Substitutions in a nanobody designed against a putative restriction endonuclease domain

The target was a putative restriction endonuclease domain-containing protein from Myxococcota.

Target sequence: MRKAAVYAAAGIPEYWIVNLHDDVVEVSRAPQREARAYTETRVARRGERLELVALPGTSAAVDDLLPED

Starting nanobody, numbered sequentially along the chain: QVQLVESGGGSVQAGGSLRLSCAASGSTGTILNMGWFRQAPGKEREGVAALFPALGLTYYANSVKGRFTVSLDNAKNTVYLQMNSLKPEDTALYYCAALAAVIIIGLDPSAWDYWGQGTQVTVSA

A model of the two together, with the target as the first chain:
Amino acid sequence: MRKAAVYAAAGIPEYWIVNLHDDVVEVSRAPQREARAYTETRVARRGERLELVALPGTSAAVDDLLPED
Amino acid sequence: QVQLVESGGGSVQAGGSLRLSCAASGSTGTILNMGWFRQAPGKEREGVAALFPALGLTYYANSVKGRFTVSLDNAKNTVYLQMNSLKPEDTALYYCAALAAVIIIGLDPSAWDYWGQGTQVTVSA
């Protein structure tokens, strides 16, 4: 069972994968419980900020989520 | 991969305090979320508190806000749960949990990958 399907079926509003190999953050949002999938996906890179859906008004810089070189 | 070991559980009278510890070992460099969950007999496992160091966030269940504090000792890869003003309703098996390479805000048990064996907390009236 894929992790995204488990998260979407549980109605988790968003999840972020910190992809250290590609140095990006992969964001999934808009869960569809019955489809067990997310309909909104995005790749965020250094220099970008991501707002939290679960905590409106809170954001994180992608640079802060990735290790410094 | 990641191993979690809880300690600090025990019996205490209502109004008392306990401090739980959770030491993480193994491939800990990928841990992004750490948290505490609990399960009382006959009930579902529920989230208690979580810490998201990369976001600078802590998150508490409403039933424990103001009484419990979660903290992290990065040097020891150890998360703590300070439990004050304990109530009989806090009686449960307390589990430490962690999530690697993924960030999920919230206390939904189904989202967490790594779990300890649990430490019992019993609060008598």

All structures and binding effects were predicted by computation, and none was measured.

A101L, in the binder's CDR3, was predicted to stabilize the complex. Ala101 had offered only a main-chain hydrogen bond to target Val18. Leucine kept that bond and packed against target Val18 and Leu20, probably burying more nonpolar surface. Binder Leu55 also gained contact with target Trp16 and Ala60. This became the working design, the basis for further substitutions and comparisons.

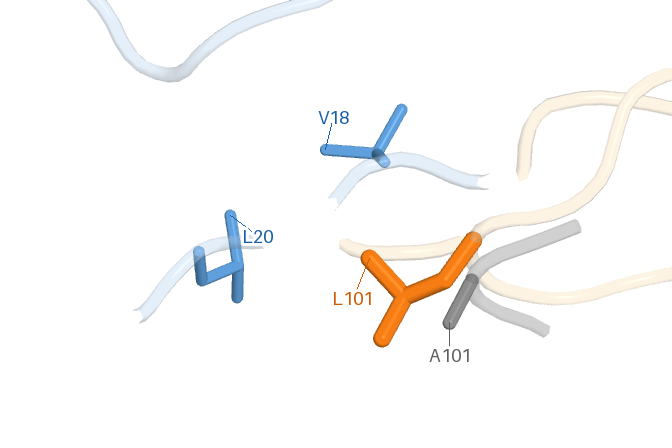
A101L beside target Val18 and Leu20, with the old side chain gray, the new one orange and target residues blue. Each close-up shows one of several predicted models, with close polar atoms joined by dashes; the description keeps to bonds found in a majority of the models.

Combining A54G in CDR2 with L101R, I104P and I105G in CDR3 was predicted to destabilize the complex strongly. No reliable binding arrangement emerged. Arginine put a charge where leucine had met target Val18 and Leu20, while proline and glycine replaced isoleucines that had covered target Tyr7, Ile12, Tyr15 and Leu52. Any of the four could have contributed.

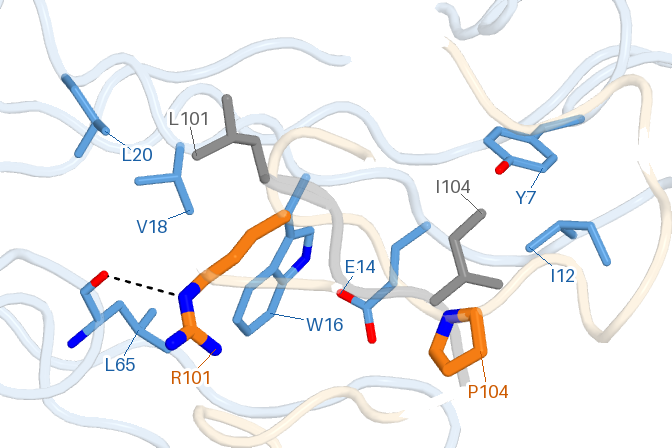
L101R and I104P with target Tyr7, Ile12, Val18 and Leu20.

The CDR3 substitutions L99Y, S110R and D113S were predicted to destabilize the complex severely, leaving the binder's placement uncertain. Of the original residues, only Asp113 had engaged the target steadily, through a salt bridge with target Lys3. Losing that pairing was a plausible cause, as was the added bulk or positive charge.

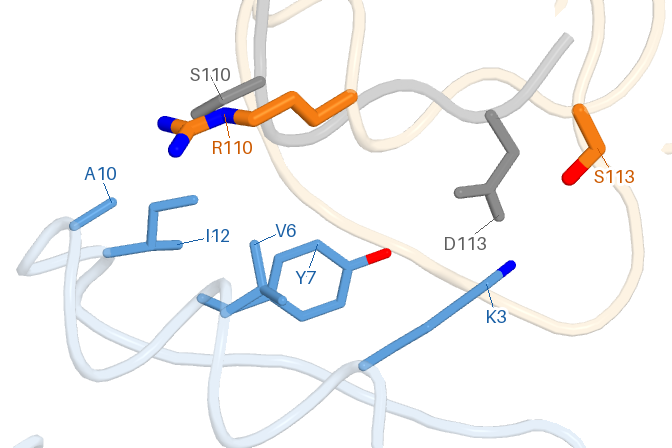
S110R and D113S with target Lys3, Tyr7 and Ile12.

With L101V and V102I in CDR3, the complex was predicted to be greatly destabilized and could not be modelled with confidence. Valine may have been too short to cover target Val18 and Leu20. Alternatively, isoleucine may have crowded the site where binder Val102 had only brushed target Tyr7, Tyr15, Trp16 and Ile17.

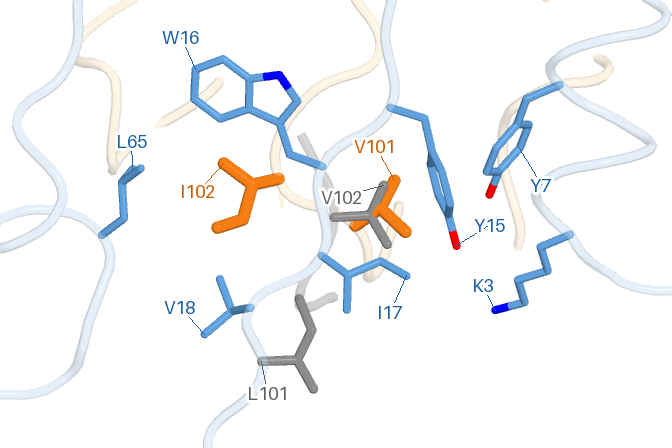
L101V and V102I with target Tyr7, Tyr15, Ile17 and Val18.

L101T with I103T produced a large predicted destabilization. Both CDR3 threonines retained the main-chain hydrogen bonds to target Val18 and Trp16. However, Thr101 lost the packing against target Val18 and Leu20, and Thr103 lost that against target Leu65. Backbone pairing with this strand apparently needed support from well-fitting nonpolar side chains.

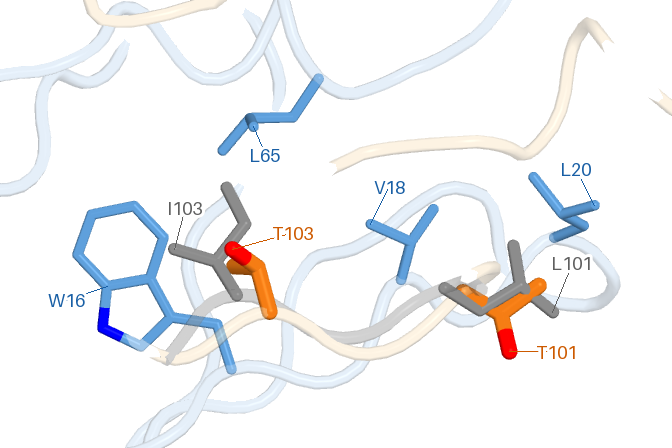
L101T and I103T with target Trp16, Val18, Leu20 and Leu65.

L55V in CDR2, joined by L99D, L101R and I104F in CDR3, was predicted to destabilize the complex sharply. Binder Leu55 had nestled among target Trp16, Leu52, Thr58, Ser59 and Ala60, a site valine might underfill. The new charges and larger ring were also possible causes, and no dependable structure was available to distinguish them.

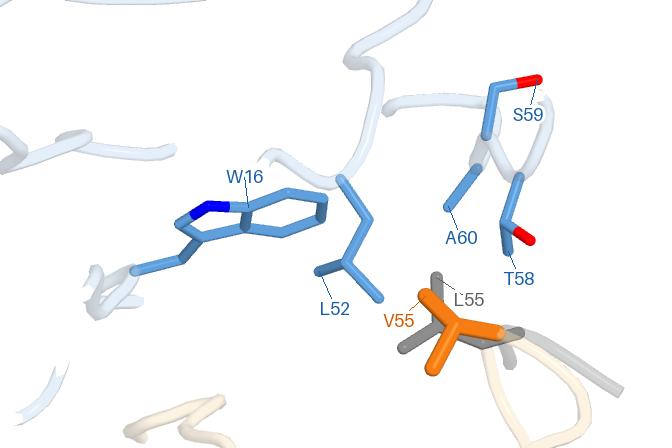
L55V with target Trp16, Leu52, Thr58, Ser59 and Ala60.

Together, L32F in CDR1, L55W in CDR2, and L101M and I103L in CDR3 were predicted to destabilize the complex markedly. Binder Trp55 and Met101 kept their predecessors' partners, and Phe32 gained packing against target Val18 and Leu65, while Leu103 lost target Leu65. The contacts did not readily explain so large an effect.

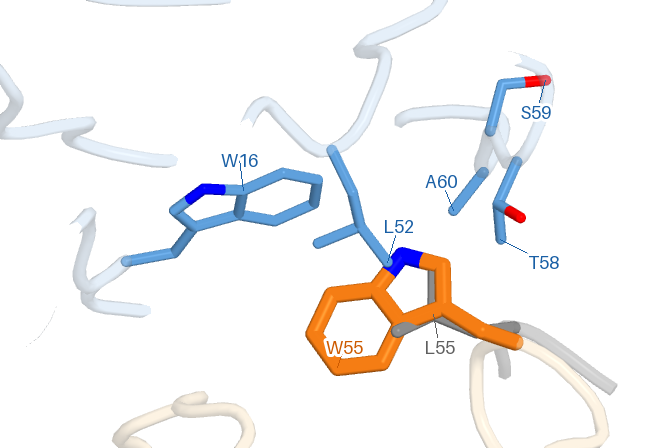
L55W with target Trp16, Leu52, Thr58, Ser59 and Ala60.

I104V and A111L, both in CDR3, were predicted to stabilize the complex substantially. Ala111 had only grazed target Tyr7 and Ile12, whereas leucine packed against both. The smaller Val104 gave up target Ile12 but still met Tyr7 and Tyr15. The pair may have fitted better around the Tyr7 ring, and both entered the working design.

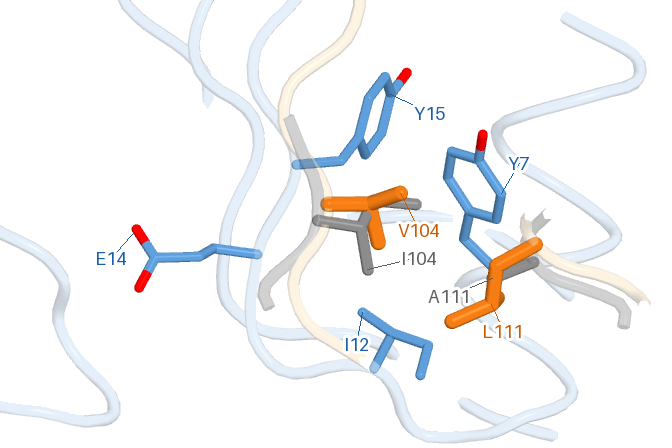
I104V and A111L with target Tyr7, Ile12 and Tyr15.

A design carrying L32F, L101I, I103Q and V104L was predicted to destabilize the complex heavily, and its binding geometry was unresolved. Glutamine placed a polar amide where binder Ile103 had lain against target Trp16 and Leu65. That mismatch may have mattered, although three nonpolar interface residues also changed shape.

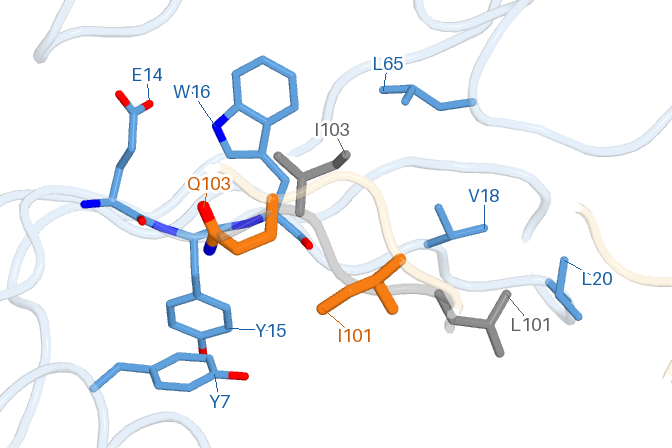
L101I and I103Q laid onto the working design's pose, with target Trp16, Val18, Leu20 and Leu65.

L55I alone was predicted to destabilize the complex. Isoleucine still met target Trp16 and Ala60 but lost Leu52, Thr58 and Ser59. Because the two side chains are equal in size, branching nearer the backbone probably suited this site less well.

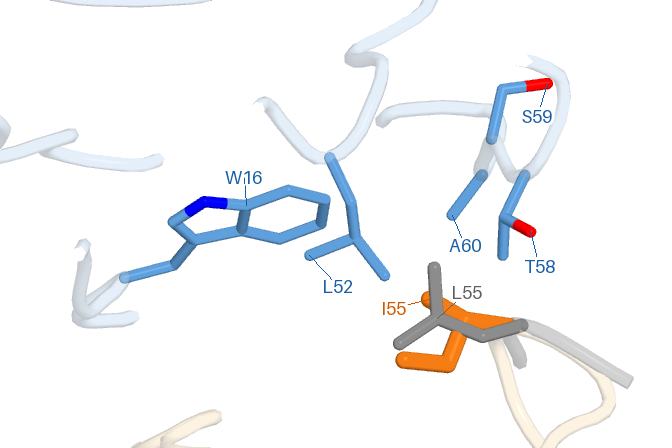
L55I with target Trp16, Leu52, Thr58, Ser59 and Ala60.

T30R and L32R in CDR1, with G106S in CDR3, were predicted to stabilize the complex. Arg32 kept leucine's contact with target Leu65, added Val18 and hydrogen-bonded to the Leu65 backbone, suggesting that both its aliphatic stem and polar tip were useful. Arg30 and Ser106 made faint new contacts with target Leu20 and Ile12, respectively. Elsewhere, binder Leu57 lost target Thr58, and binder Val104 lost target Tyr15. All three substitutions were carried forward, their separate contributions unknown.

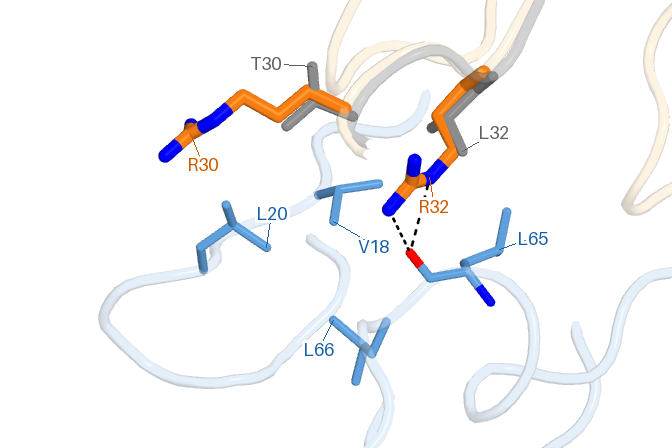
L32R and T30R with target Val18, Leu20 and Leu65.

In CDR2, P53R and L57T led to a predicted destabilization. Neither residue at position 53 engaged the target steadily, but Thr57 only skimmed target Leu55, against which leucine had packed. Other contacts shifted in both directions. Reduced nonpolar coverage or the loss of proline's rigidity could have been responsible.

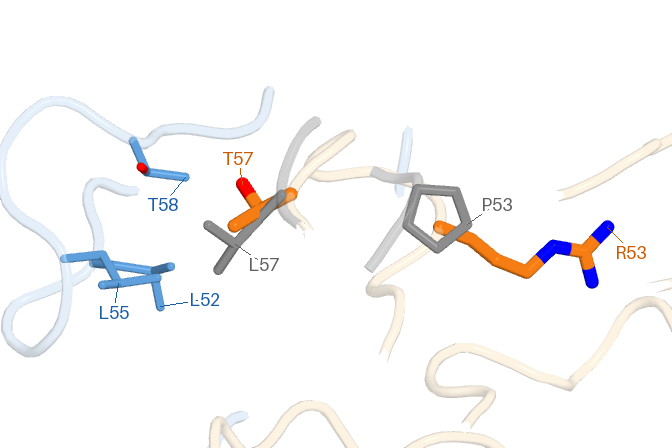
L57T and P53R with target Leu52, Leu55 and Thr58.

L99I left predicted stability essentially unchanged and was not adopted. Both CDR3 side chains merely brushed target Lys3, consistent with a peripheral position. A contact between binder Val104 and target Ile12, which had reappeared in the working design, was lost without evident cost.

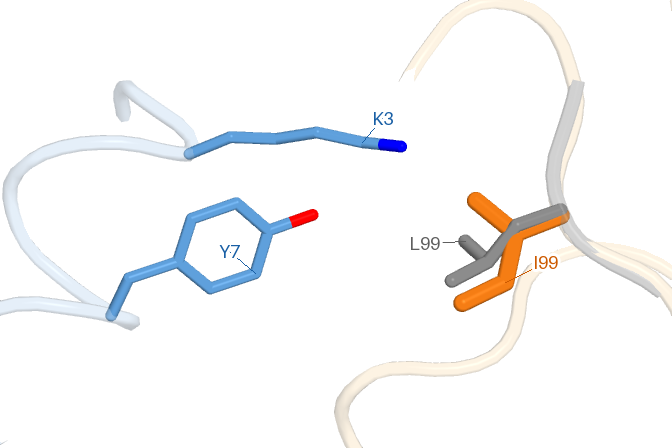
L99I with target Lys3 and Tyr7.

G29S and M34L in CDR1, F52L in CDR2 and I105L in CDR3 were together predicted to stabilize the complex. Only position 105 made steady contact, moving from target Leu52 to target Leu55. Binder Arg30, Leu57 and Val102 gained packing against target Leu20, Thr58 and Ile17, respectively, while binder Arg32 and Val104 lost target Val18 and Ile12. The loops may have settled differently, but no single substitution could be credited. All four joined the working design.

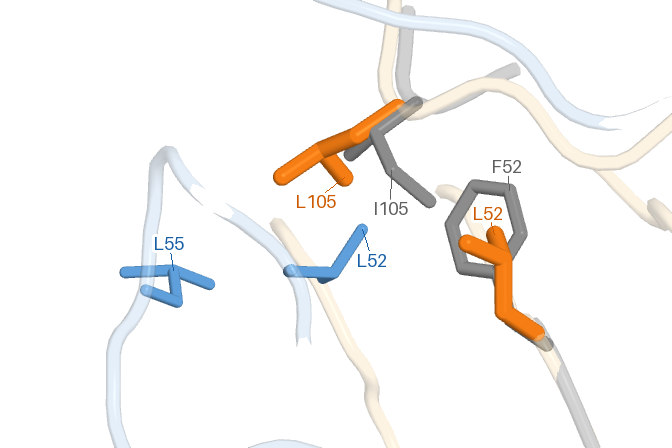
I105L and F52L with target Leu52 and Leu55.

L111I was predicted neither to stabilize nor to destabilize the complex, so leucine stayed. Isoleucine preserved packing against target Tyr7 but lost Ile12 and the backbone hydrogen bond to Tyr7, suggesting that those two interactions were dispensable.

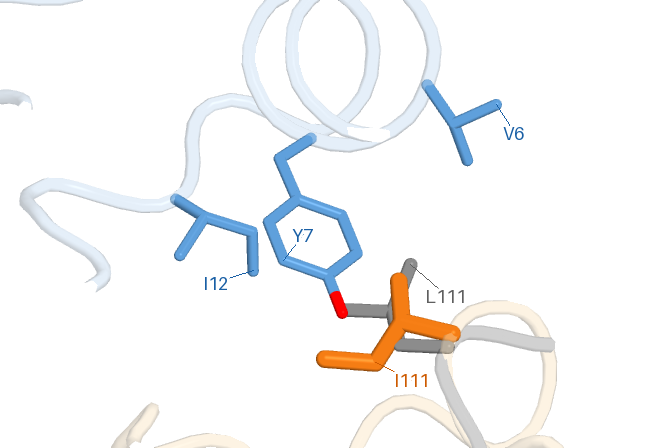
L111I with target Val6, Tyr7 and Ile12.

For L101N, the prediction was a strongly destabilized complex. Asparagine maintained the main-chain bond to target Val18 but lost the packing against Val18 and Leu20. Binder Ala54, Val102 and Leu111 also lost interactions. A polar amide appeared to be a poor match for this hydrophobic patch.

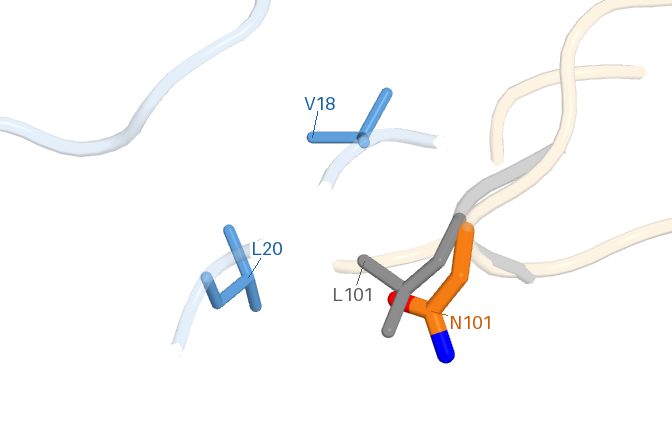
L101N with target Val18 and Leu20.

L111P made no appreciable difference to predicted stability and was not retained. Proline reproduced leucine's packing against target Tyr7 and Ile12 and its backbone hydrogen bond to Tyr7. This position seemed to accept several nonpolar shapes.

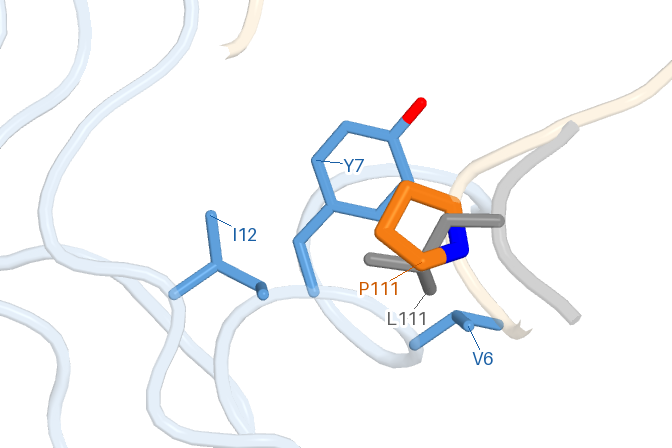
L111P with target Val6, Tyr7 and Ile12.

Pairing L57F in CDR2 with D113E in CDR3 was predicted to destabilize the complex. Phe57 still met target Leu55 and Thr58, but Glu113 lost the salt bridge to target Lys3 despite keeping its charge. Binder Arg30, Val102 and Val104 also lost packing. Glutamate's extra length may have misplaced the carboxylate, although its effect was not isolated.

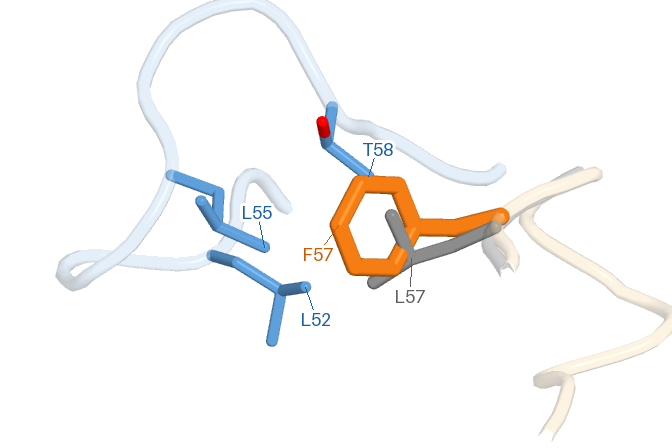
L57F with target Leu52, Leu55 and Thr58.

With R30H in CDR1, predicted stability stayed about level, and arginine was kept. Both side chains rested against target Leu20, so this contact probably did not depend on arginine's charge.

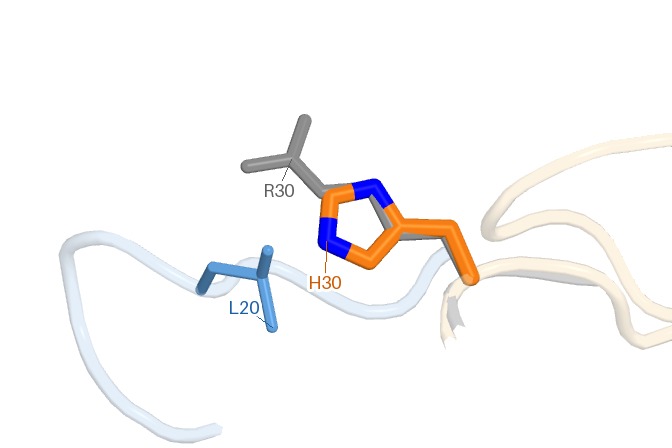
R30H with target Leu20.

The best design overall combined G29S, T30R, L32R, M34L, F52L, A101L, I104V, I105L, G106S and A111L. Its interface was modelled with confidence, and its complex was predicted to be far more stable than the starting one.

Final sequence: QVQLVESGGGSVQAGGSLRLSCAASGSTSRIRNLGWFRQAPGKEREGVAALLPALGLTYYANSVKGRFTVSLDNAKNTVYLQMNSLKPEDTALYYCAALALVIVLSLDPSLWDYWGQGTQVTVSA

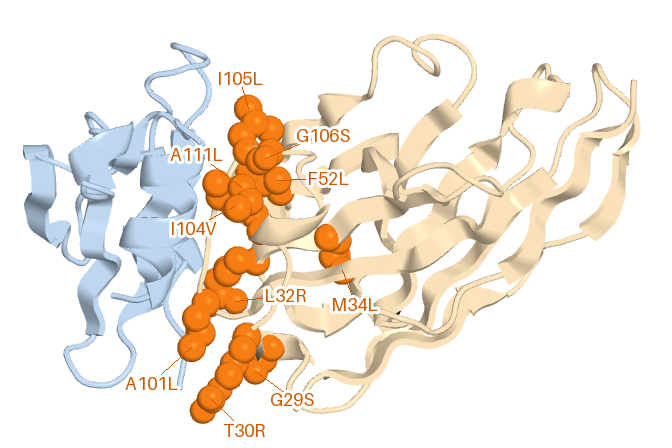
The final complex, with the target pale blue, the binder pale orange and substituted side chains as orange spheres.

The predictions favored a largely nonpolar interface built around backbone pairing of binder positions 101 and 103 with target Val18 and Trp16. Single substitutions supported leucine at 101, covering target Val18 and Leu20, and leucine at 55, among target Trp16, Leu52 and Thr58 to Ala60. Position 111 accepted leucine, isoleucine or proline against target Tyr7. Combined substitutions gave less direct support to binder Ile103, Val104, Leu57 and Leu105 on hydrophobic surfaces, Arg32 at the target's Leu65 backbone, and Asp113 opposite target Lys3. The predictions disfavored small or polar residues at 101, isoleucine at 55, and combinations that made 103 polar or broke the salt bridge.